# Minibinder mutants against a Moorella PIN domain protein

The target was a PIN domain protein from Moorella.

Target sequence: MDAVVDASAILCAYFPDELSSKAKKLMLDYALGRTNLFGPRLLALELINACLVASRRRRINDEVFIKTAKEITALQIAWIDVEQEAERIFSLSRKYQISAYDTAYIAAAQIKGCELFTADQRLHNAVKKDLKFVRLLSEYP

Starting binder sequence: DDEEDEIFDELIDILIQLKSRLKKYEKNNDNDSKKKAEKFIREIDVVLEGDDPGFLFIKLIRIIAKFRKNFKEKD

In silico complex, binder last:
């Protein structure tokens, strides 16, 4: 299947989290070619930043988090170009009161015609009544 | 944790199967392909014999994905 993912969904696979089992299943399906991963280009930078933030919070050796960041950024995510979607991003951002960065993931999913999996409860709550293709990672089959 | 154990077991089984396929590939191909397969078998062995649980999942995902890029394109 095809899926758009945000940084929160991927990072649950590599850092201890209550959603760790679902995130690991997603990454297993990716490794086996059962699931193709998509995202806007900003995802790559968000993944690096999340590793940096995790390194600072845990006070663990930087070598550990640098290795994690290298492995995560080596994932073969297919990039969806959302730069030309200004009107869509503006409209959705205003309607749901979410950032343009959050909306970039929604726009990528609309363009690809697939679901968006997120571990971000605030994002899901903001759109779940209207945008059924935005799914919680806990709902990953 | 039972789901995580099942996922790890599946990944380990896949690596064992990939190693077996690489040994067959090694026997049936030229020297450059043989060297590529030997290097990858060693990478698999390092992961399977390692005892670093903090990085095991990341290494399993990366090596399986690397195999698909380097070998599955011909299948």
């Amino acid at each position: 299947m095809d899926a758009v993912v945000d940084a929160s969904a991927i990072l649950c696979a590599y850092f201890p989290d209550e959603l760790s089992s679902k995130a690991k299943k997603l990454m297993l399906d990716y490794a086996l070619g059962r699931t193709n991963l998509f995202g806007p280009r900003l995802l790559a930078l968000e993944l690096i930043n999340a590793c940096l933030v995790a390194s600072r919070r845990r006070r663990i050796n930087d070598e550990v988090f640098i290795k994690t960041a290298k492995e995560i950024t080596a994932l073969q995510i297919a990039w969806i170009d959302v730069e030309q979607e200004a009107e869509r991003i503006f409209s959705l951002s205003r309607k749901y009161q979410i950032s343009a960065y959050d909306t970039a993931y929604i726009a990528a999913a609309q363009i690809k015609g697939c679901e968006l999996f997120t571990a971000d409860q605030r994002l899901h709550n903001a759109v779940k009544k209207d945008l059924k293709f935005v799914r919680l990672l806990s709902e990953y089959p | 944790d039972d789901e995580e154990d099942e996922i790890f077991d599946e990944l380990i089984d896949i690596l064992i199967q990939l190693k077996s396929r690489l040994k067959k590939y090694e026997k049936n191909n030229d020297n450059d392909s043989k060297k590529k397969a030997e290097k990858f078998i060693r990478e698999i062995d390092v992961v399977l014999e390692g005892d670093d649980p903090g990085f095991l999942f990341i290494k399993l995902i990366r090596i399986i994905a690397k195999f698909r890029k380097n070998f599955k394109e011909k299948d």

All structures and binding effects described here were computed, and none was observed in an experiment.

## The middle of helix 3

The first mutant changed the binder's I to V at position 58 and K to N at position 59. Honestly, it looked like an improvement in predicted binding, and it became the parent, the design on which further mutations were made. The smaller V58 still packed against target Y14 and E71. N59 formed a hydrogen bond to target K67, where K59 had held no lasting contact. Replacing a positive charge near that lysine with a neutral partner may have helped, though the mutations were not tested separately.

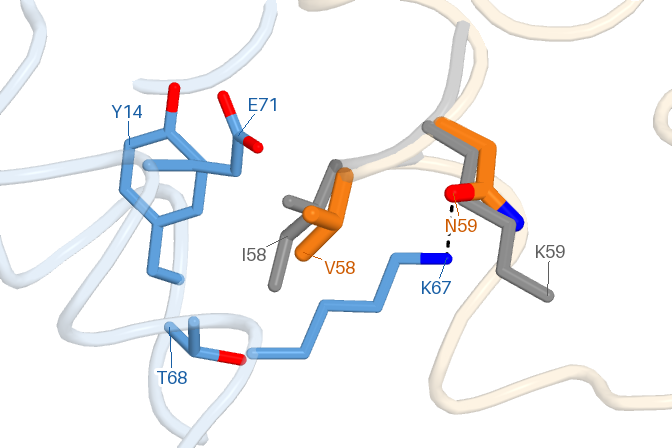
I to V at position 58 and K to N at position 59 near target Y14, K67 and E71, with old side chains gray, new ones orange and target residues blue. These views use one predicted model apiece and draw its polar contacts as dashes; the text goes by what most predictions agree on, which may be fewer bonds.

## The start of helix 1

The variant with E to D at position 4 and I to L at position 7 was predicted to lose affinity, so the parent stayed. The shorter D4 hydrogen-bonded to target S21 but gave up the salt bridge to target K24. L7 kept target K24 and L28 but lost K25, and binder F8 also came away from K24. Thinner coverage of these lysines was a plausible cause.

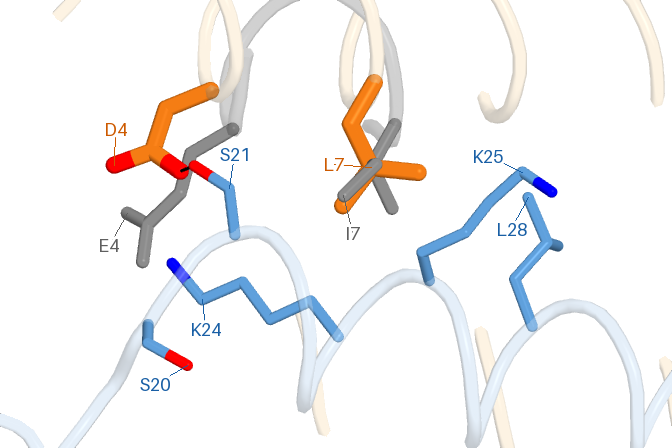
E to D at position 4 and I to L at position 7 beside target S21, K24, K25 and L28.

## The far end of helix 3

With A to L at position 65 and K to S at position 66, binding was likely to be better, and this mutant became the parent. A65 had touched only target Y30, whereas the larger leucine also reached A31. Position 66 had no persistent contact in either form, so the added nonpolar packing seemed the likelier contributor. Nearby, binder R68 gained a hydrogen bond to the backbone of target A31 and left G33, while binder I61 lost target Y30.

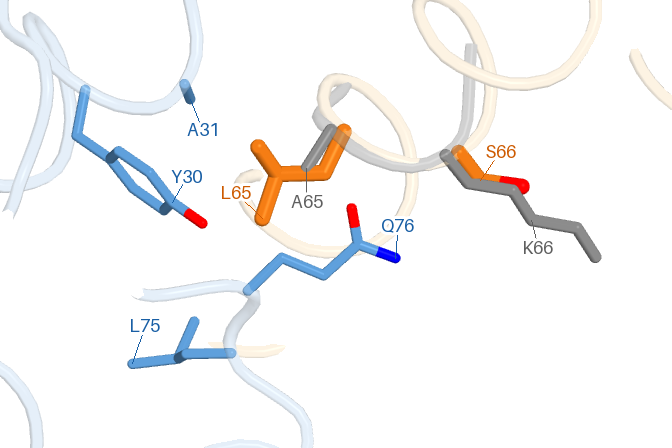
A to L at position 65 and K to S at position 66, shown with target Y30 and A31.

## Charged positions around the rim

Were the binder to take on D to E at position 1, E to D at position 4, E to H at position 10 and R to N at position 62, the predicted result would be a large loss of binding. The mutant could not be placed reliably on the target and was dropped. In the parent, D1 had hydrogen-bonded to target S21, E4 and E10 had formed salt bridges with target K24 and R34, and R62 had rested on target E71. Disturbing several polar contacts at once may have been too much.

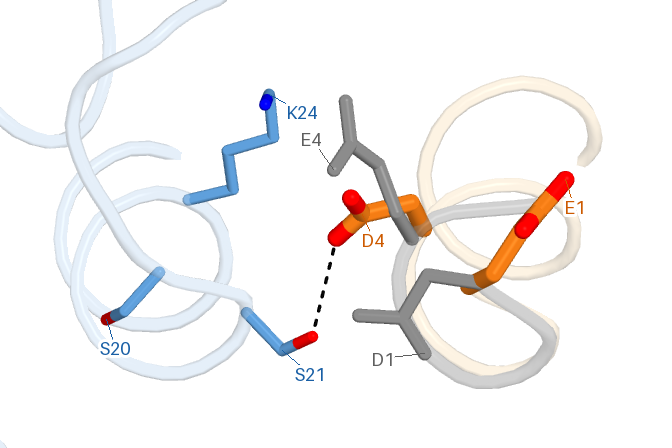
D to E at position 1 and E to D at position 4 near target S21 and K24.

## Position 57 and the helix 1 face

For E to Q at position 3 with F to W at position 57, the computed verdict was unfavorable, and the parent was kept. Q3 lay against target S21 as E3 had. W57 retained the phenylalanine's contacts with target A13, Y14, K24 and M27 and added a hydrogen bond to the A13 backbone. However, binder I61 lost target M27, and binder R62 came close to the like-charged target K67. The larger ring may have displaced its neighbors.

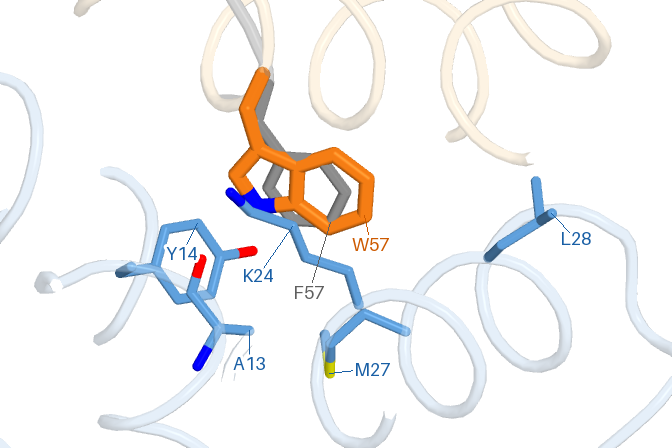
F to W at position 57 among target A13, Y14, K24 and M27.

Honestly, the mutant with I to A at position 7 and F to W at position 57 looked like a long step backward in the predictions. It gave no trustworthy complex and was discarded. I7 had covered target S21, K24 and K25, which alanine's methyl group could hardly do. Since the previous tryptophan mutant had fared less badly, the shortened position 7 probably added to the damage.

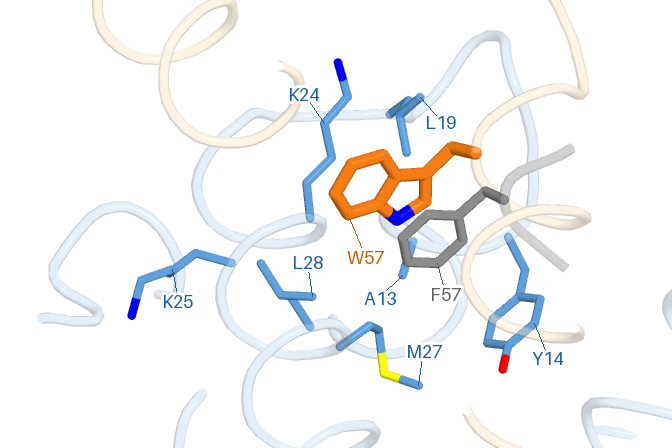
F to W at position 57, shown with target A13, Y14, K24, M27 and L28.

The variant with E to Q at positions 4 and 10, I to D at position 14 and R to A at position 62 was expected to lose much of its affinity. No dependable binding arrangement emerged, and the parent stood. The glutamines removed the charges that had paired with target K24 and R34, and alanine removed the long side chain that had met target E71. Aspartate put a charge where I14 had packed on target L32, a poor chemical match, although no single mutation could be blamed.

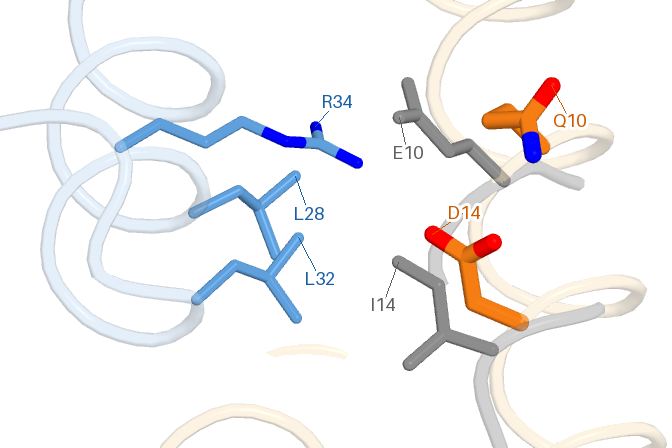
I to D at position 14 and E to Q at position 10 near target L28, L32 and R34.

## Side chains along helix 3

With F to L at position 57 and L to Y at position 65, binding was likely to be far poorer, so neither was kept. L57 still touched target A13 and K24 but no longer reached Y14 or M27. Y65 kept target Y30 and A31 and added Q76. Elsewhere, binder R62 gained a salt bridge to target E71, while binder F55 lost target K67. The results suggested that gains at the edge could not offset an underfilled site at position 57.

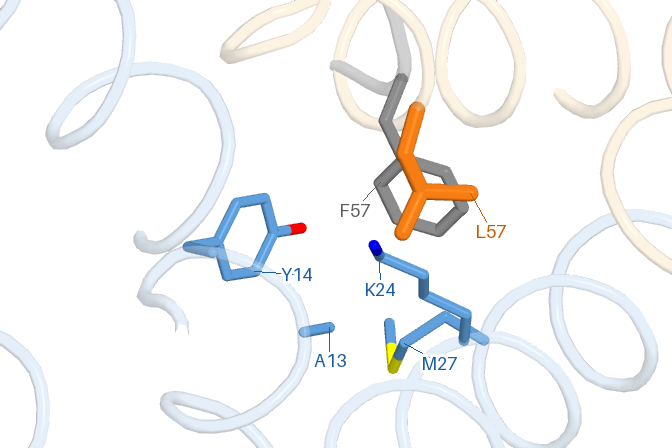
F to L at position 57 among target A13, Y14, K24 and M27.

Were the binder to carry F to Y at position 57 and R to Q at position 68, a large loss of binding would be expected. This mutant had no credible modelled position on the target and was set aside. Tyrosine would bring a hydroxyl into the largely nonpolar site of F57, perhaps without a partner. The shorter glutamine might also miss the target A31 backbone, to which R68 had hydrogen-bonded.

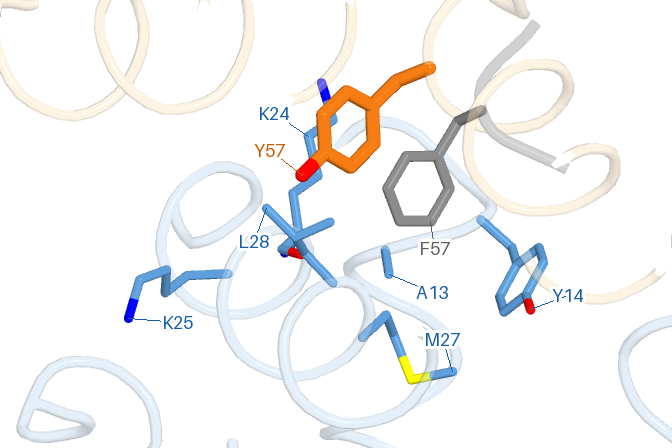
F to Y at position 57, shown with target A13, Y14, K24 and M27.

Looking at F to V at position 55 with F to Q at position 57, the predicted verdict was strongly unfavorable, and the parent remained. The bound arrangement was too uncertain to read new contacts from. F55 had lain on target V64 and K67, and F57 against target A13, Y14, K24 and M27. A polar amide seemed a poor substitute for a ring in the latter site.

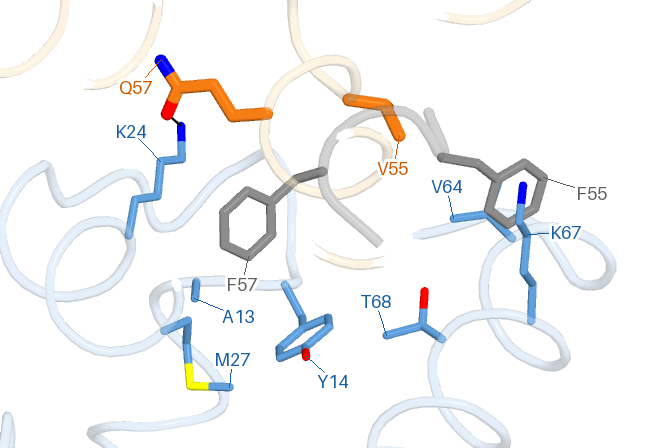
F to V at position 55 and F to Q at position 57, with target A13, Y14, M27, V64 and K67.

## Around target L28, A31 and L32

Honestly, the mutant with L to M at position 11, L to V at position 60 and I to L at position 64 looked like a gain in computed binding. It became the parent. M11 stayed on target L28, and V60 grazed that residue where L60 had made no lasting contact. L64 kept target A31 and extended to L32, so a closer fit to this nonpolar patch may have helped. Binder E10 gained a salt bridge to target K25 while binder E4 lost its own to target K24, suggesting that the E4 pairing was dispensable.

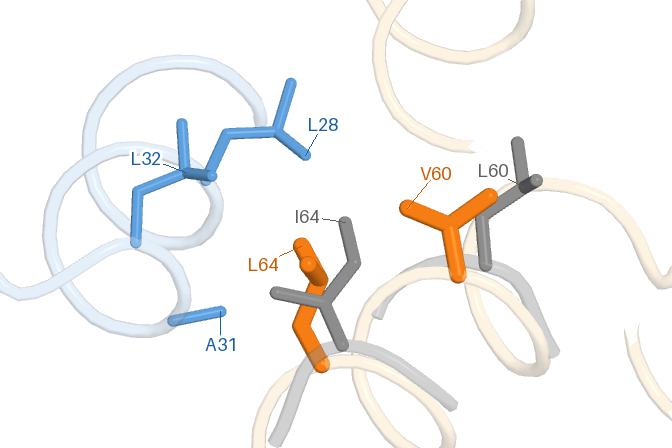
I to L at position 64 and L to V at position 60 beside target L28, A31 and L32.

## The helix 3 face toward target M27 and K67

The variant with F to W at position 57, I to M at position 61 and R to E at position 62 was predicted to keep about the parent's affinity, and was not adopted. W57 again hydrogen-bonded to the target A13 backbone and also reached target L28, which position 61 lost while keeping M27 and A31. E62 turned a like-charge encounter with target K67 into a salt bridge. Tryptophan was thus tolerated here, perhaps because its partner mutations offset its cost.

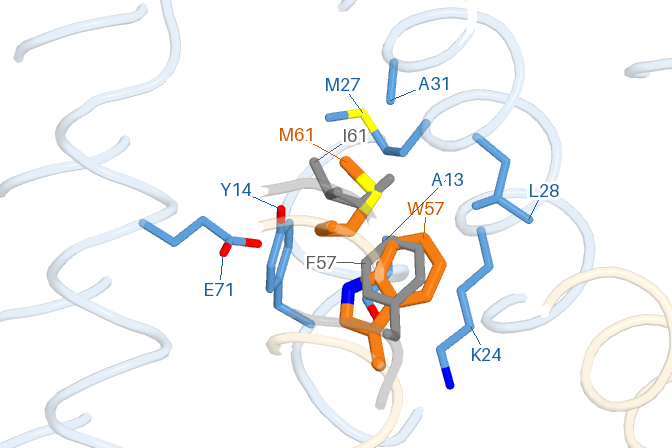
F to W at position 57 and I to M at position 61 near target A13, Y14, M27, L28 and A31.

With F to V at position 55 and N to E at position 59, binding was likely to be comparable, and the parent stayed. V55 kept target V64 but lost K67, while E59 packed against that lysine and replaced the hydrogen bond with a salt bridge. The changes may have cancelled. The result also pointed toward position 57 as the main problem in the earlier mutant containing V55.

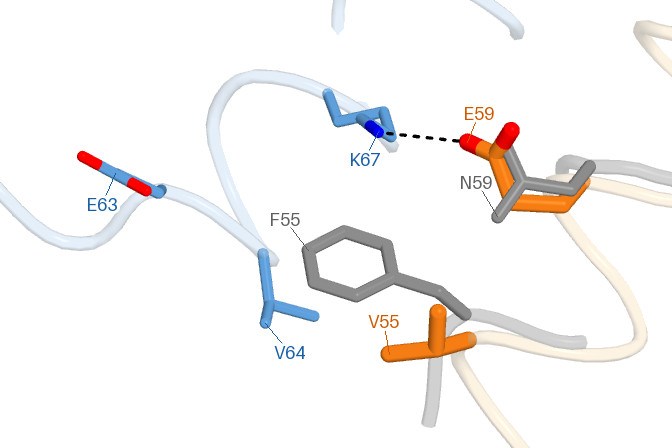
F to V at position 55 and N to E at position 59 beside target V64 and K67.

## Position 57 and the ends of the helices

Were the binder to take on E to L at position 3, F to L at position 57 and K to Y at position 69, the modelled result would be a large loss of binding. These were not carried forward. L3 settled against target S21 and K22, and Y69 found no regular partner. L57 once more lost target Y14 and M27, and binder V58, I61 and L65 each lost some packing. The repeated pattern suggested that leucine was too small for this site.

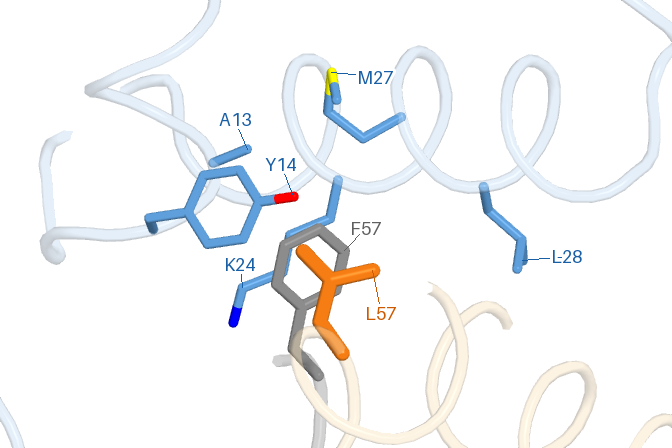
F to L at position 57, shown with target A13, Y14, K24, M27 and L28.

## Both helices at target L28

For E to Y at position 10, G to Q at position 54, I to M at position 61 and E to P at position 73, the computed verdict was favorable, making this mutant the parent. Y10 traded salt bridges with target K25 and R34 for packing on K25 and L28 and hydrogen bonds to D29 and R34. M61 kept target M27, L28 and A31, and binder F57 and V60 now packed on L28 too. Position 54 still only brushed target V64, and P73 made no lasting contact. Tyrosine's combination of ring and hydroxyl was a plausible source of the gain, though it was not tested alone.

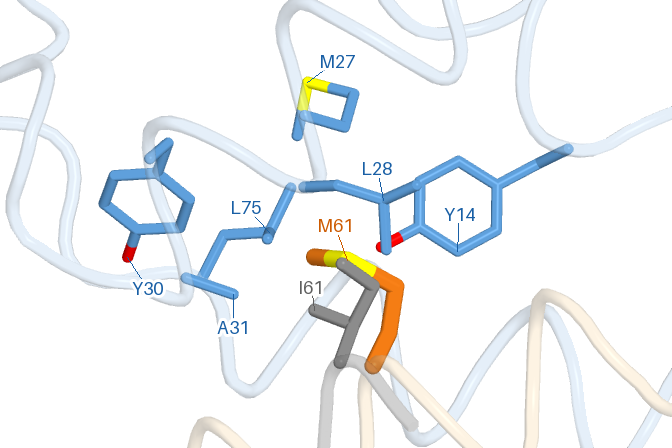
I to M at position 61 near target M27, L28 and A31.

## The edge at target V64

Honestly, the mutant with Y to F at position 25 and F to L at position 55 looked like a wash in predicted binding, and the parent was retained. Binder position 25 stayed clear of the target. L55 kept target V64 but lost E63 and K67, while binder V58 gained target T68 and binder M61 gained target Y30. As with valine, the ring at position 55 appeared replaceable.

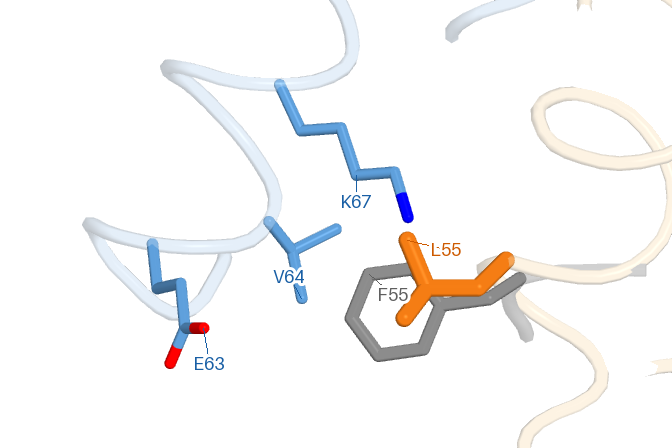
F to L at position 55 beside target E63, V64 and K67.

## What the target wanted

The best design was the mutant that introduced Y10, Q54, M61 and P73, on top of the earlier V58, N59, L65, S66, M11, V60 and L64. It was predicted to bind far better than the start, with a confidently modelled interface.

Final sequence: DDEEDEIFDYMIDILIQLKSRLKKYEKNNDNDSKKKAEKFIREIDVVLEGDDPQFLFVNVMRILLSFRKNFKPKD

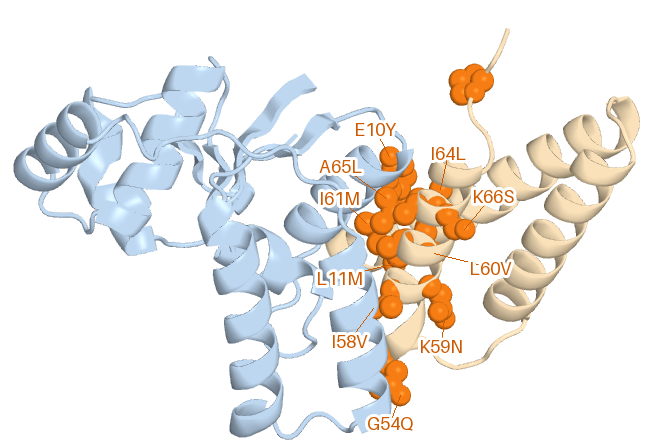
The whole final complex, with the target pale blue, the binder pale orange and side chains that differ from the start as orange spheres.

The predictions favored phenylalanine at binder position 57, against target A13, Y14, K24, M27 and L28. Mutants with leucine, tyrosine or glutamine there all fared far worse, and those with tryptophan at best broke even, although each carried other mutations too.

They also favored nonpolar cover over target M27, L28, Y30, A31 and L32, supplied by binder I7, M11, I14, V60, M61, L64 and L65. At the rim, the preferred design used tyrosine at position 10 to combine packing with hydrogen bonds, and arginine at position 68 to reach the target backbone. Near target K67, asparagine or glutamate suited position 59, and position 55 accepted smaller nonpolar residues.

The changes to avoid, judging by the computed mutants that contained them, were shrinking I7, putting a charge at position 14 and disturbing several polar rim contacts together. Extra hydrogen bonds or salt bridges did not reliably improve predicted binding when packing at the center was lost.